# Mutating a minibinder against methylglyoxal synthase

The target is methylglyoxal synthase from Methanosarcinales, or possibly one domain of it. The site spans strands, loops and helices, and mixes acidic residues with histidines and nonpolar side chains.

Target sequence: MFYEQDLNIKCDQICMGELTVKIHIALVVQEGMKDNLQKLVNEHKTVLSNNYIVSTKGTADYLHENTEIIVTEIVNSGQEGGDISIANMLLEGDIDVAIFLLNPIRYFPHCQDAYALMRVCNFKNIPLAMNMKTAGLILSNISRES

Starting minibinder, 75 residues: RTEKERFKKRAKRVLKRFKKKKKKSGGGGPSFSPTEQLVILRLLKILRALFPEDDEFGKEELAQLEDFEEFFQSQ

Modelled complex:
Amino acid sequence: MFYEQDLNIKCDQICMGELTVKIHIALVVQEGMKDNLQKLVNEHKTVLSNNYIVSTKGTADYLHENTEIIVTEIVNSGQEGGDISIANMLLEGDIDVAIFLLNPIRYFPHCQDAYALMRVCNFKNIPLAMNMKTAGLILSNISRES
Amino acid sequence: RTEKERFKKRAKRVLKRFKKKKKKSGGGGPSFSPTEQLVILRLLKILRALFPEDDEFGKEELAQLEDFEEFFQSQ
Repeated sequence: MFYEQDLNIKCDQICMGELTVKIHIALVVQEGMKDNLQKLVNEHKTVLSNNYIVSTKGTADYLHENTEIIVTEIVNSGQEGGDISIANMLLEGDIDVAIFLLNPIRYFPHCQDAYALMRVCNFKNIPLAMNMKTAGLILSNISRES
Repeated sequence: RTEKERFKKRAKRVLKRFKKKKKKSGGGGPSFSPTEQLVILRLLKILRALFPEDDEFGKEELAQLEDFEEFFQSQ
């Protein structure tokens, strides 16, 4: 019941938002960055709600449990190749903006996959945020252009 | 390239993932989290808005998403 009500609200927004250009945003946070994700959503709720979100399952779980954001696609965790899945979507033109909040304190074994994502964003000239300040600048820009 | 083409591709990826998970579970009890169900339901509403009933584009993906919606409701 809770999920059905939230979904109906978001669907009405899609129907009411006809003719506006919507973008596809990859939004992923590493372990330990959930508080930062919450802050980012609180500050940019409208732009994140009005556009399409792709995330890892862990990030989607947090968003669905703690915010009004409903994602349109989930990928595996970074440990299970999710970063590569996102990189492939970027190569295919399925994602317009990437927000990938890295935990600066923690080493992770799949960091080479994150480097692949950075290389793809650079090659495709797609905006990439890897920290809160950059993410905020990108999301504010999307809001002004919408 | 177009929003229809982008969402048809997204629907195909999501369906492939969820079919693989359903097959792996052997059809036992609920194997899909609330998050996974929300993704399917969200995608279904988007596709209904993008693909009118008289449009053959995306019809197969739409029907498969509706099968998952029905499956979730039966649990």

All structures and binding outcomes here come from computation rather than measurement. Mutations always belong to the binder, and each variant is made from, and compared with, the best design so far, called the template.

## 1. R42→L

R42, in the binder's second helix, packs against target L7, I70 and T72. In this binder, R42→L is predicted to reduce binding sharply. No reliable pose emerges, suggesting that leucine cannot replace arginine's reach or charged tip.

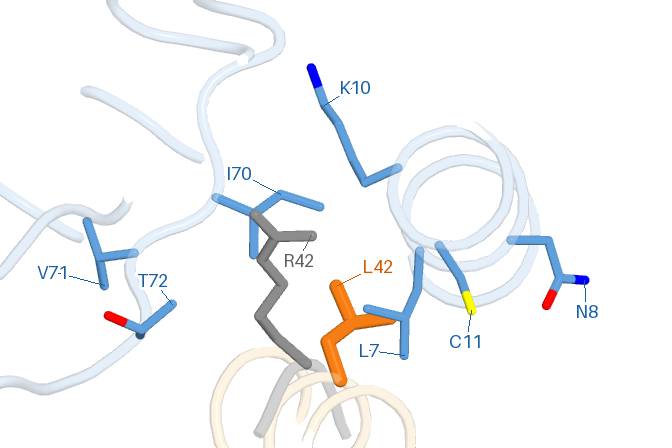
R42→L overlaid on the template's pose near target L7, I70 and T72, with the old side chain gray, the new one orange and target residues blue. Each close-up shows one of several predicted models, with close polar atoms joined by dashes; a bond that most other predictions lack is treated as absent in the text.

## 2. V39→T

V39, also in helix 2, rests against target V71. Summary for V39→T: a large predicted setback. Threonine only grazes the target, the binder shifts, and R6, R10 and R13 in helix 1 each lose a contact. Since threonine is about valine's size, the likely cost is a hydroxyl at a nonpolar contact.

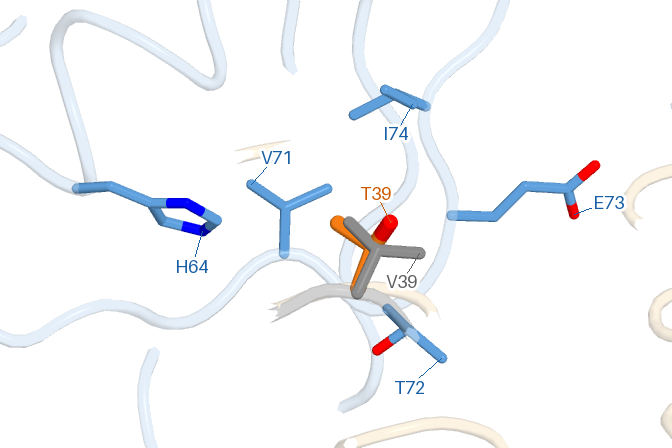
V39→T near target H64, V71, T72 and I74.

## 3. F7→L/L41→Y/R42→G

F7 in helix 1 packs on target H24 and Y52. In helix 2, L41 grazes target L7, while R42 lies against L7, I70 and T72. In silico, this variant's affinity falls far below the template's. The model cannot place it confidently. Losing an aromatic ring or putting flexible glycine in a helix could each hurt, but the effects cannot be separated.

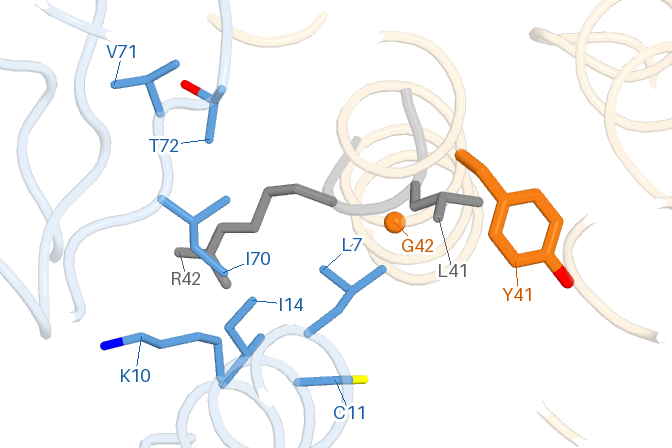
R42→G and L41→Y overlaid on the template's pose near target L7, I70 and T72.

## 4. R10→V

R10 in helix 1 hydrogen-bonds to target H24 and the D94 backbone, packs on T72 and E73, and forms a salt bridge with E73. In this binder, R10→V greatly weakens predicted binding. The pose becomes uncertain, probably because a short, uncharged side chain cannot supply those polar bonds.

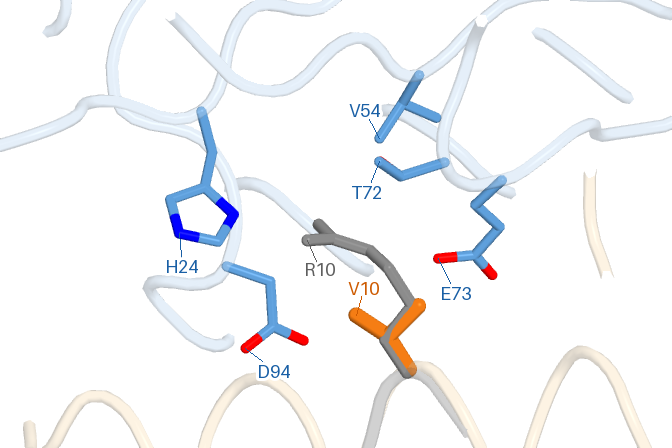
R10→V overlaid on the template's pose near target H24, E73 and D94.

## 5. R10→I/T35→Y/L41→E

Here R10, the partner of target H24 and E73, changes along with the peripheral L41 and with T35. This helix 2 threonine packs on target A60 and H64 and hydrogen-bonds to D61 and H64. Summary for the three mutations: a major setback in predicted binding. No dependable pose results. Losing R10 might suffice, given variant 4, though the others may contribute.

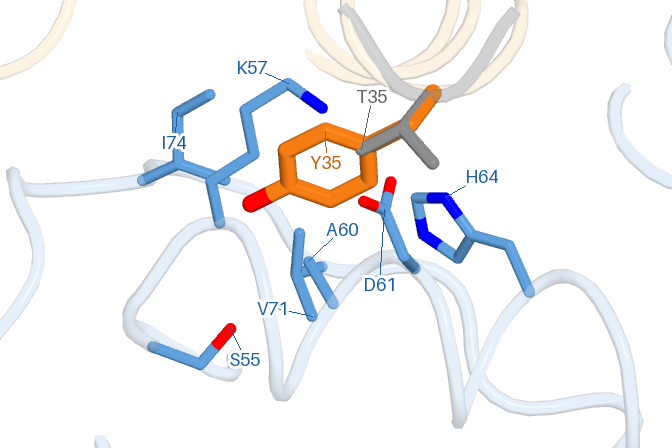
T35→Y overlaid on the template's pose near target A60, D61 and H64.

## 6. E36→L/K45→L/I46→W

Along helix 2, E36 packs on target K57, K45 touches L7 and C11 and hydrogen-bonds to N8, and I46 meets I14 and Y52. In silico, affinity declines steeply relative to the template. The binder has no well-defined placement. Two charges disappear and a bulky ring arrives together, so no single cause can be assigned.

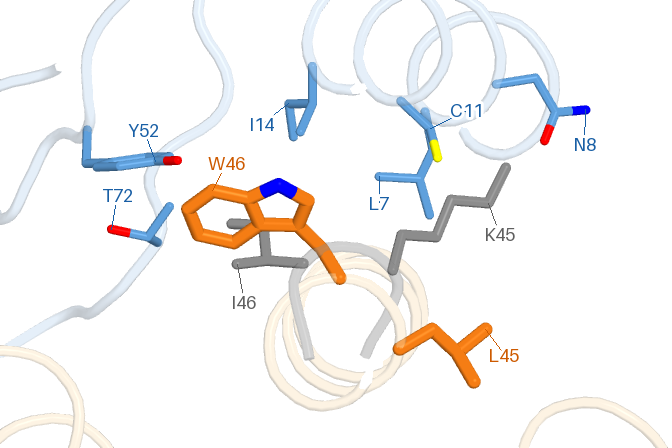
I46→W and K45→L overlaid on the template's pose near target N8, I14 and Y52.

## 7. R6→Y/F7→L/V14→A

In helix 1, R6 packs on target H24 and D94, hydrogen-bonds to the G93 and D94 backbone, and pairs with D96. F7 lies against target H24 and Y52, and V14 against E73. In this binder, the combination is expected to reduce binding severely. No credible pose is found, perhaps because charge pairing and packing both suffer.

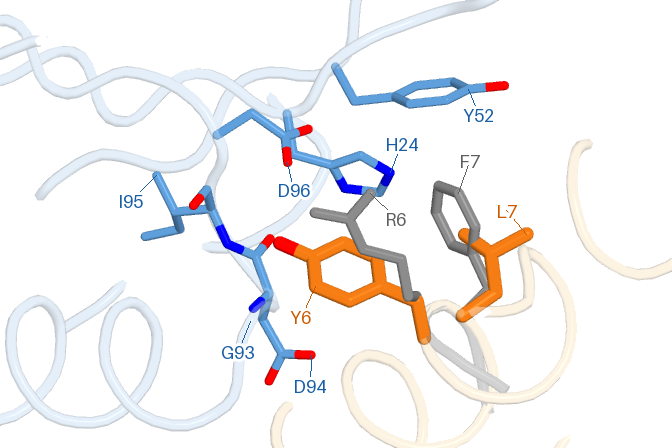
R6→Y and F7→L overlaid on the template's pose near target H24, Y52 and D96.

## 8. R6→Y

This variant changes only R6, which engages the target loop from G93 to D96. Summary for R6→Y: a large computed setback. The pose is again unresolved, so this mutation alone could account for variant 7. The acidic loop probably favors a cation that can donate several hydrogen bonds.

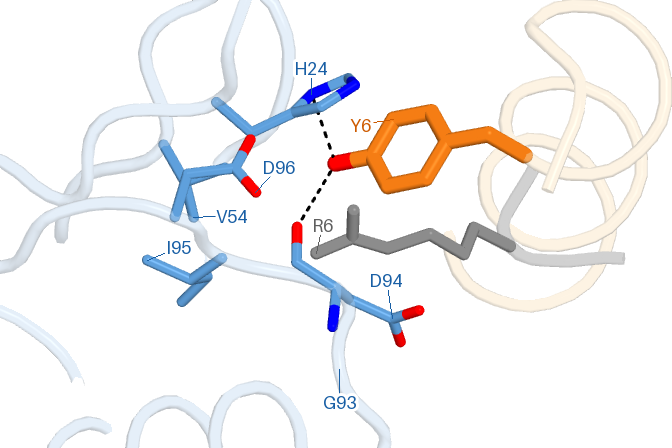
R6→Y near target H24, G93, D94 and D96.

## 9. L41→P

L41 sits within helix 2, making only slight contact with target L7. In silico, the L41→P variant's affinity drops well below the template's. The model settles on no pose. Proline lacks the backbone amide hydrogen a helix needs, so distortion is a likelier cause than the lost contact.

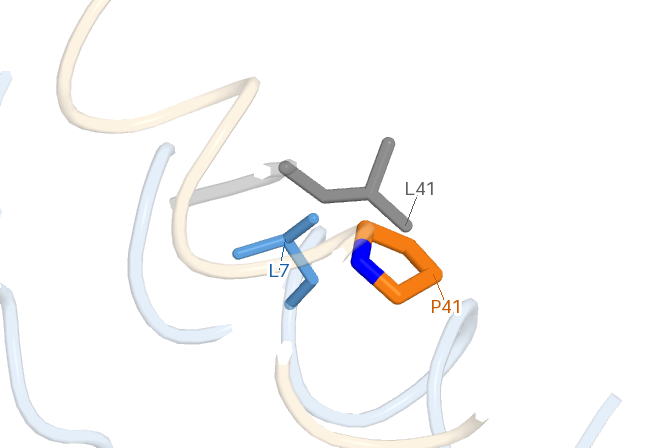
L41→P overlaid on the template's pose near target L7.

## 10. T35→Y/V39→T/R42→H

These helix 2 residues follow one face: T35 bonds to target D61 and H64, V39 touches V71, and R42 packs on L7, I70 and T72. In this binder, the three mutations markedly reduce predicted binding. The placement is unreliable. V39→T is damaging alone, so this says little about the other two.

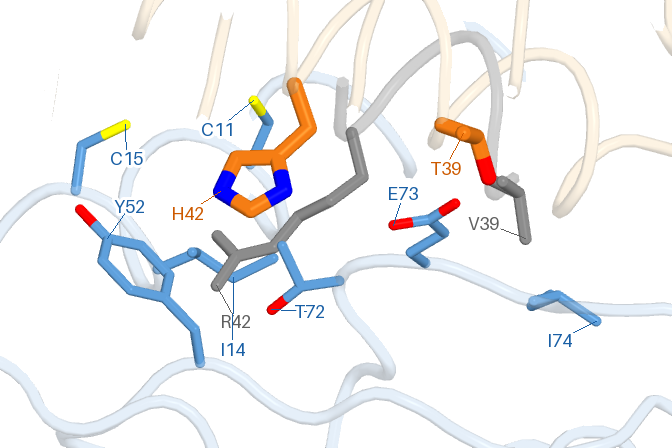
R42→H and V39→T near target I14, Y52, T72 and I74.

## 11. K9→R/P34→Q/T35→Y

K9 in helix 1 forms a salt bridge with target D94. In helix 2, P34 has no lasting target contact, and T35 bonds to target D61 and H64. Summary for this combination: a predicted improvement, making it the new template.

R9 keeps the salt bridge and adds a hydrogen bond to the target's E92 backbone. Y35 packs on target H64 and bonds to its backbone, while Q34 remains without a steady partner. R6 and R10 lose their bonds to the target's D94 backbone, and R17 leaves V75. Arginine's extra donors, tyrosine's broad ring or a changed helix backbone could each help, but none is isolated.

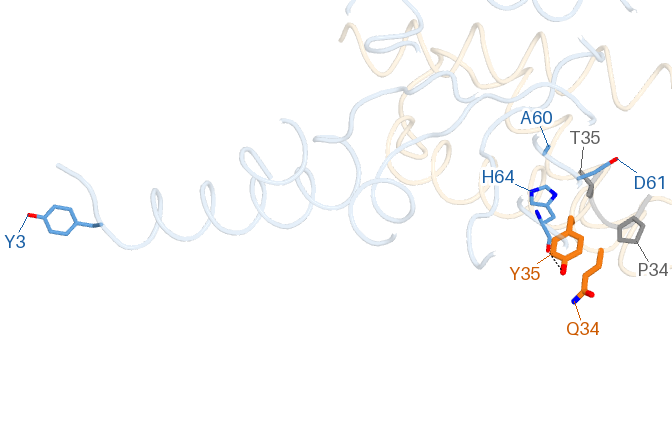
T35→Y and P34→Q near target Y3, A60, D61 and H64.

## 12. Y35→I

The newly installed Y35 packs on target H64 and bonds to its backbone. In silico, the Y35→I variant's affinity declines drastically relative to the template. No trustworthy pose remains. Threonine and tyrosine can both hydrogen-bond to H64, whereas isoleucine's side chain cannot, suggesting that this position needs a polar group.

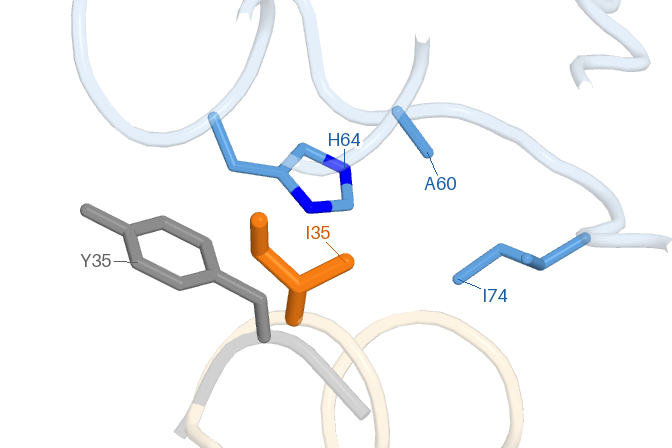
Y35→I overlaid on the template's pose near target A60, H64 and I74.

## 13. I46→Y

I46 in helix 2 packs against target Y52. In this binder, I46→Y is predicted to reduce binding. Tyrosine touches the same residue, so the contacts do not explain the decline; a compact aliphatic side chain may simply fit better.

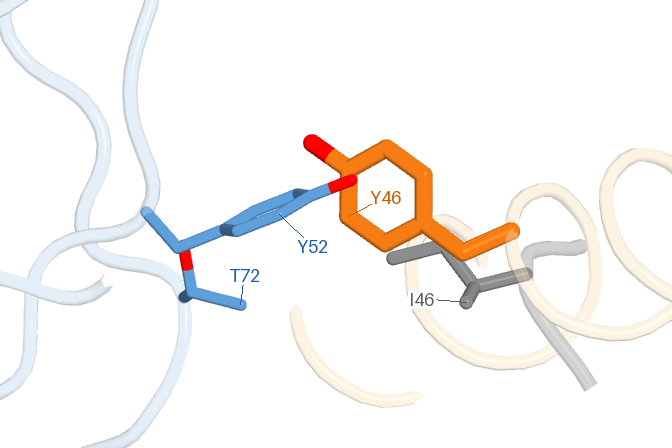
I46→Y near target Y52 and T72.

## 14. V14→T

V14 in helix 1 packs against target E73. Summary for V14→T: an improvement in modelled binding, carried forward as the template. Threonine only brushes E73, so no new bond explains the gain. A polar side chain may be better suited to this charged neighborhood.

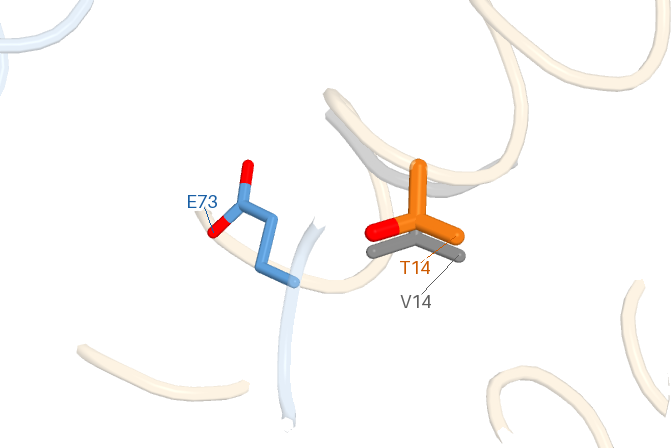
V14→T beside target E73.

## 15. V39→T

V39 still rests on target V71 in the updated template. In silico, the V39→T variant's affinity falls far short of the template's. T39 has no persistent contact and the binder moves. R9, Q34 and Y35 gain contacts, while R10, R13 and R17 lose packing on target T72, E73 and I74, respectively. As in variant 2, a nonpolar contact here seems to hold the pose.

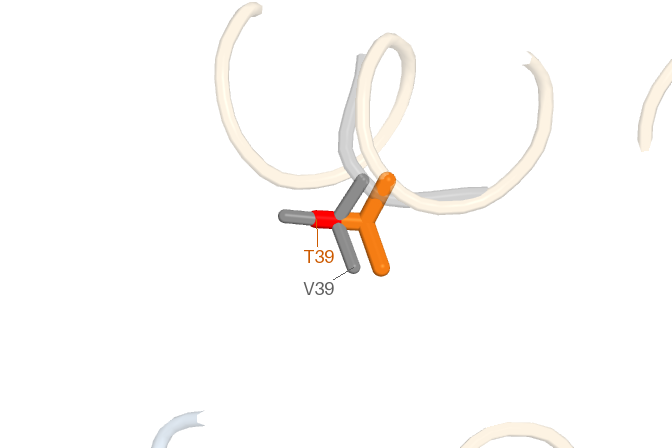
V39→T with the old binder laid onto the new pose and no target residue close enough to draw.

## 16. R10→V

R10 now hydrogen-bonds to target H24, packs on T72 and E73, and forms a salt bridge with E73. In this binder, R10→V lowers predicted binding, so the template stays. V10 packs on target Y52 and E73 in a shifted pose. Binder R1 and E3 gain contacts, but R9 and R13 lose bonds to target E92. The penalty is milder than in variant 4, yet packing again seems unable to replace arginine's polar bonds.

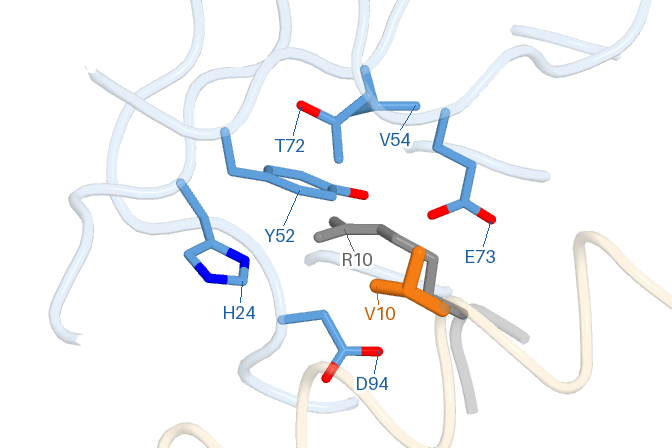
R10→V near target H24, Y52, T72 and E73.

## What the predictions favor

The best design is variant 14, carrying K9→R/V14→T/P34→Q/T35→Y. It is predicted to bind far better than the start, with a confidently modelled interface.

Final sequence: RTEKERFKRRAKRTLKRFKKKKKKSGGGGPSFSQYEQLVILRLLKILRALFPEDDEFGKEELAQLEDFEEFFQSQ

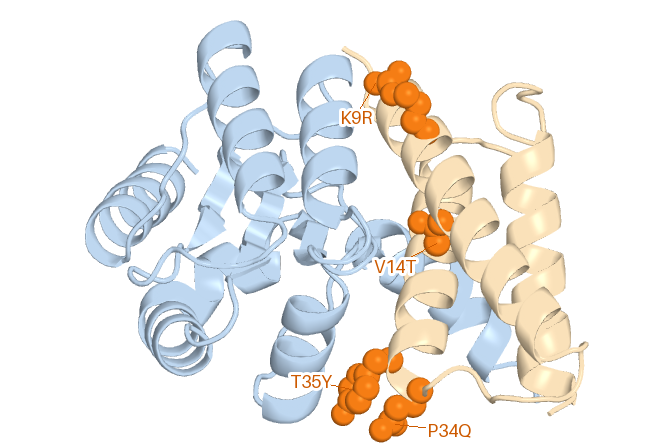
The final complex, with the target pale blue, the binder pale orange and side chains that differ from the start as orange spheres.

On helix 1, the predictions favor arginines facing the target's acidic residues: binder R6 pairs with D96, R10 with E73, R9 with E92 and D94, and R13 with E73, E92 and D94. Single mutations support R6 and R10, whereas R9 arrives only in combination and R13 is untested. Binder F7 packs on target H24 and Y52, and threonine is preferred to valine at position 14.

On helix 2, the models favor a hydrogen-bonding side chain such as tyrosine at 35 against target H64, nonpolar valine at 39 against V71, and arginine at 42 against I70. They disfavor uncharged replacements for R6 or R10, isoleucine at 35, threonine at 39, proline at 41, leucine at 42 and tyrosine at 46.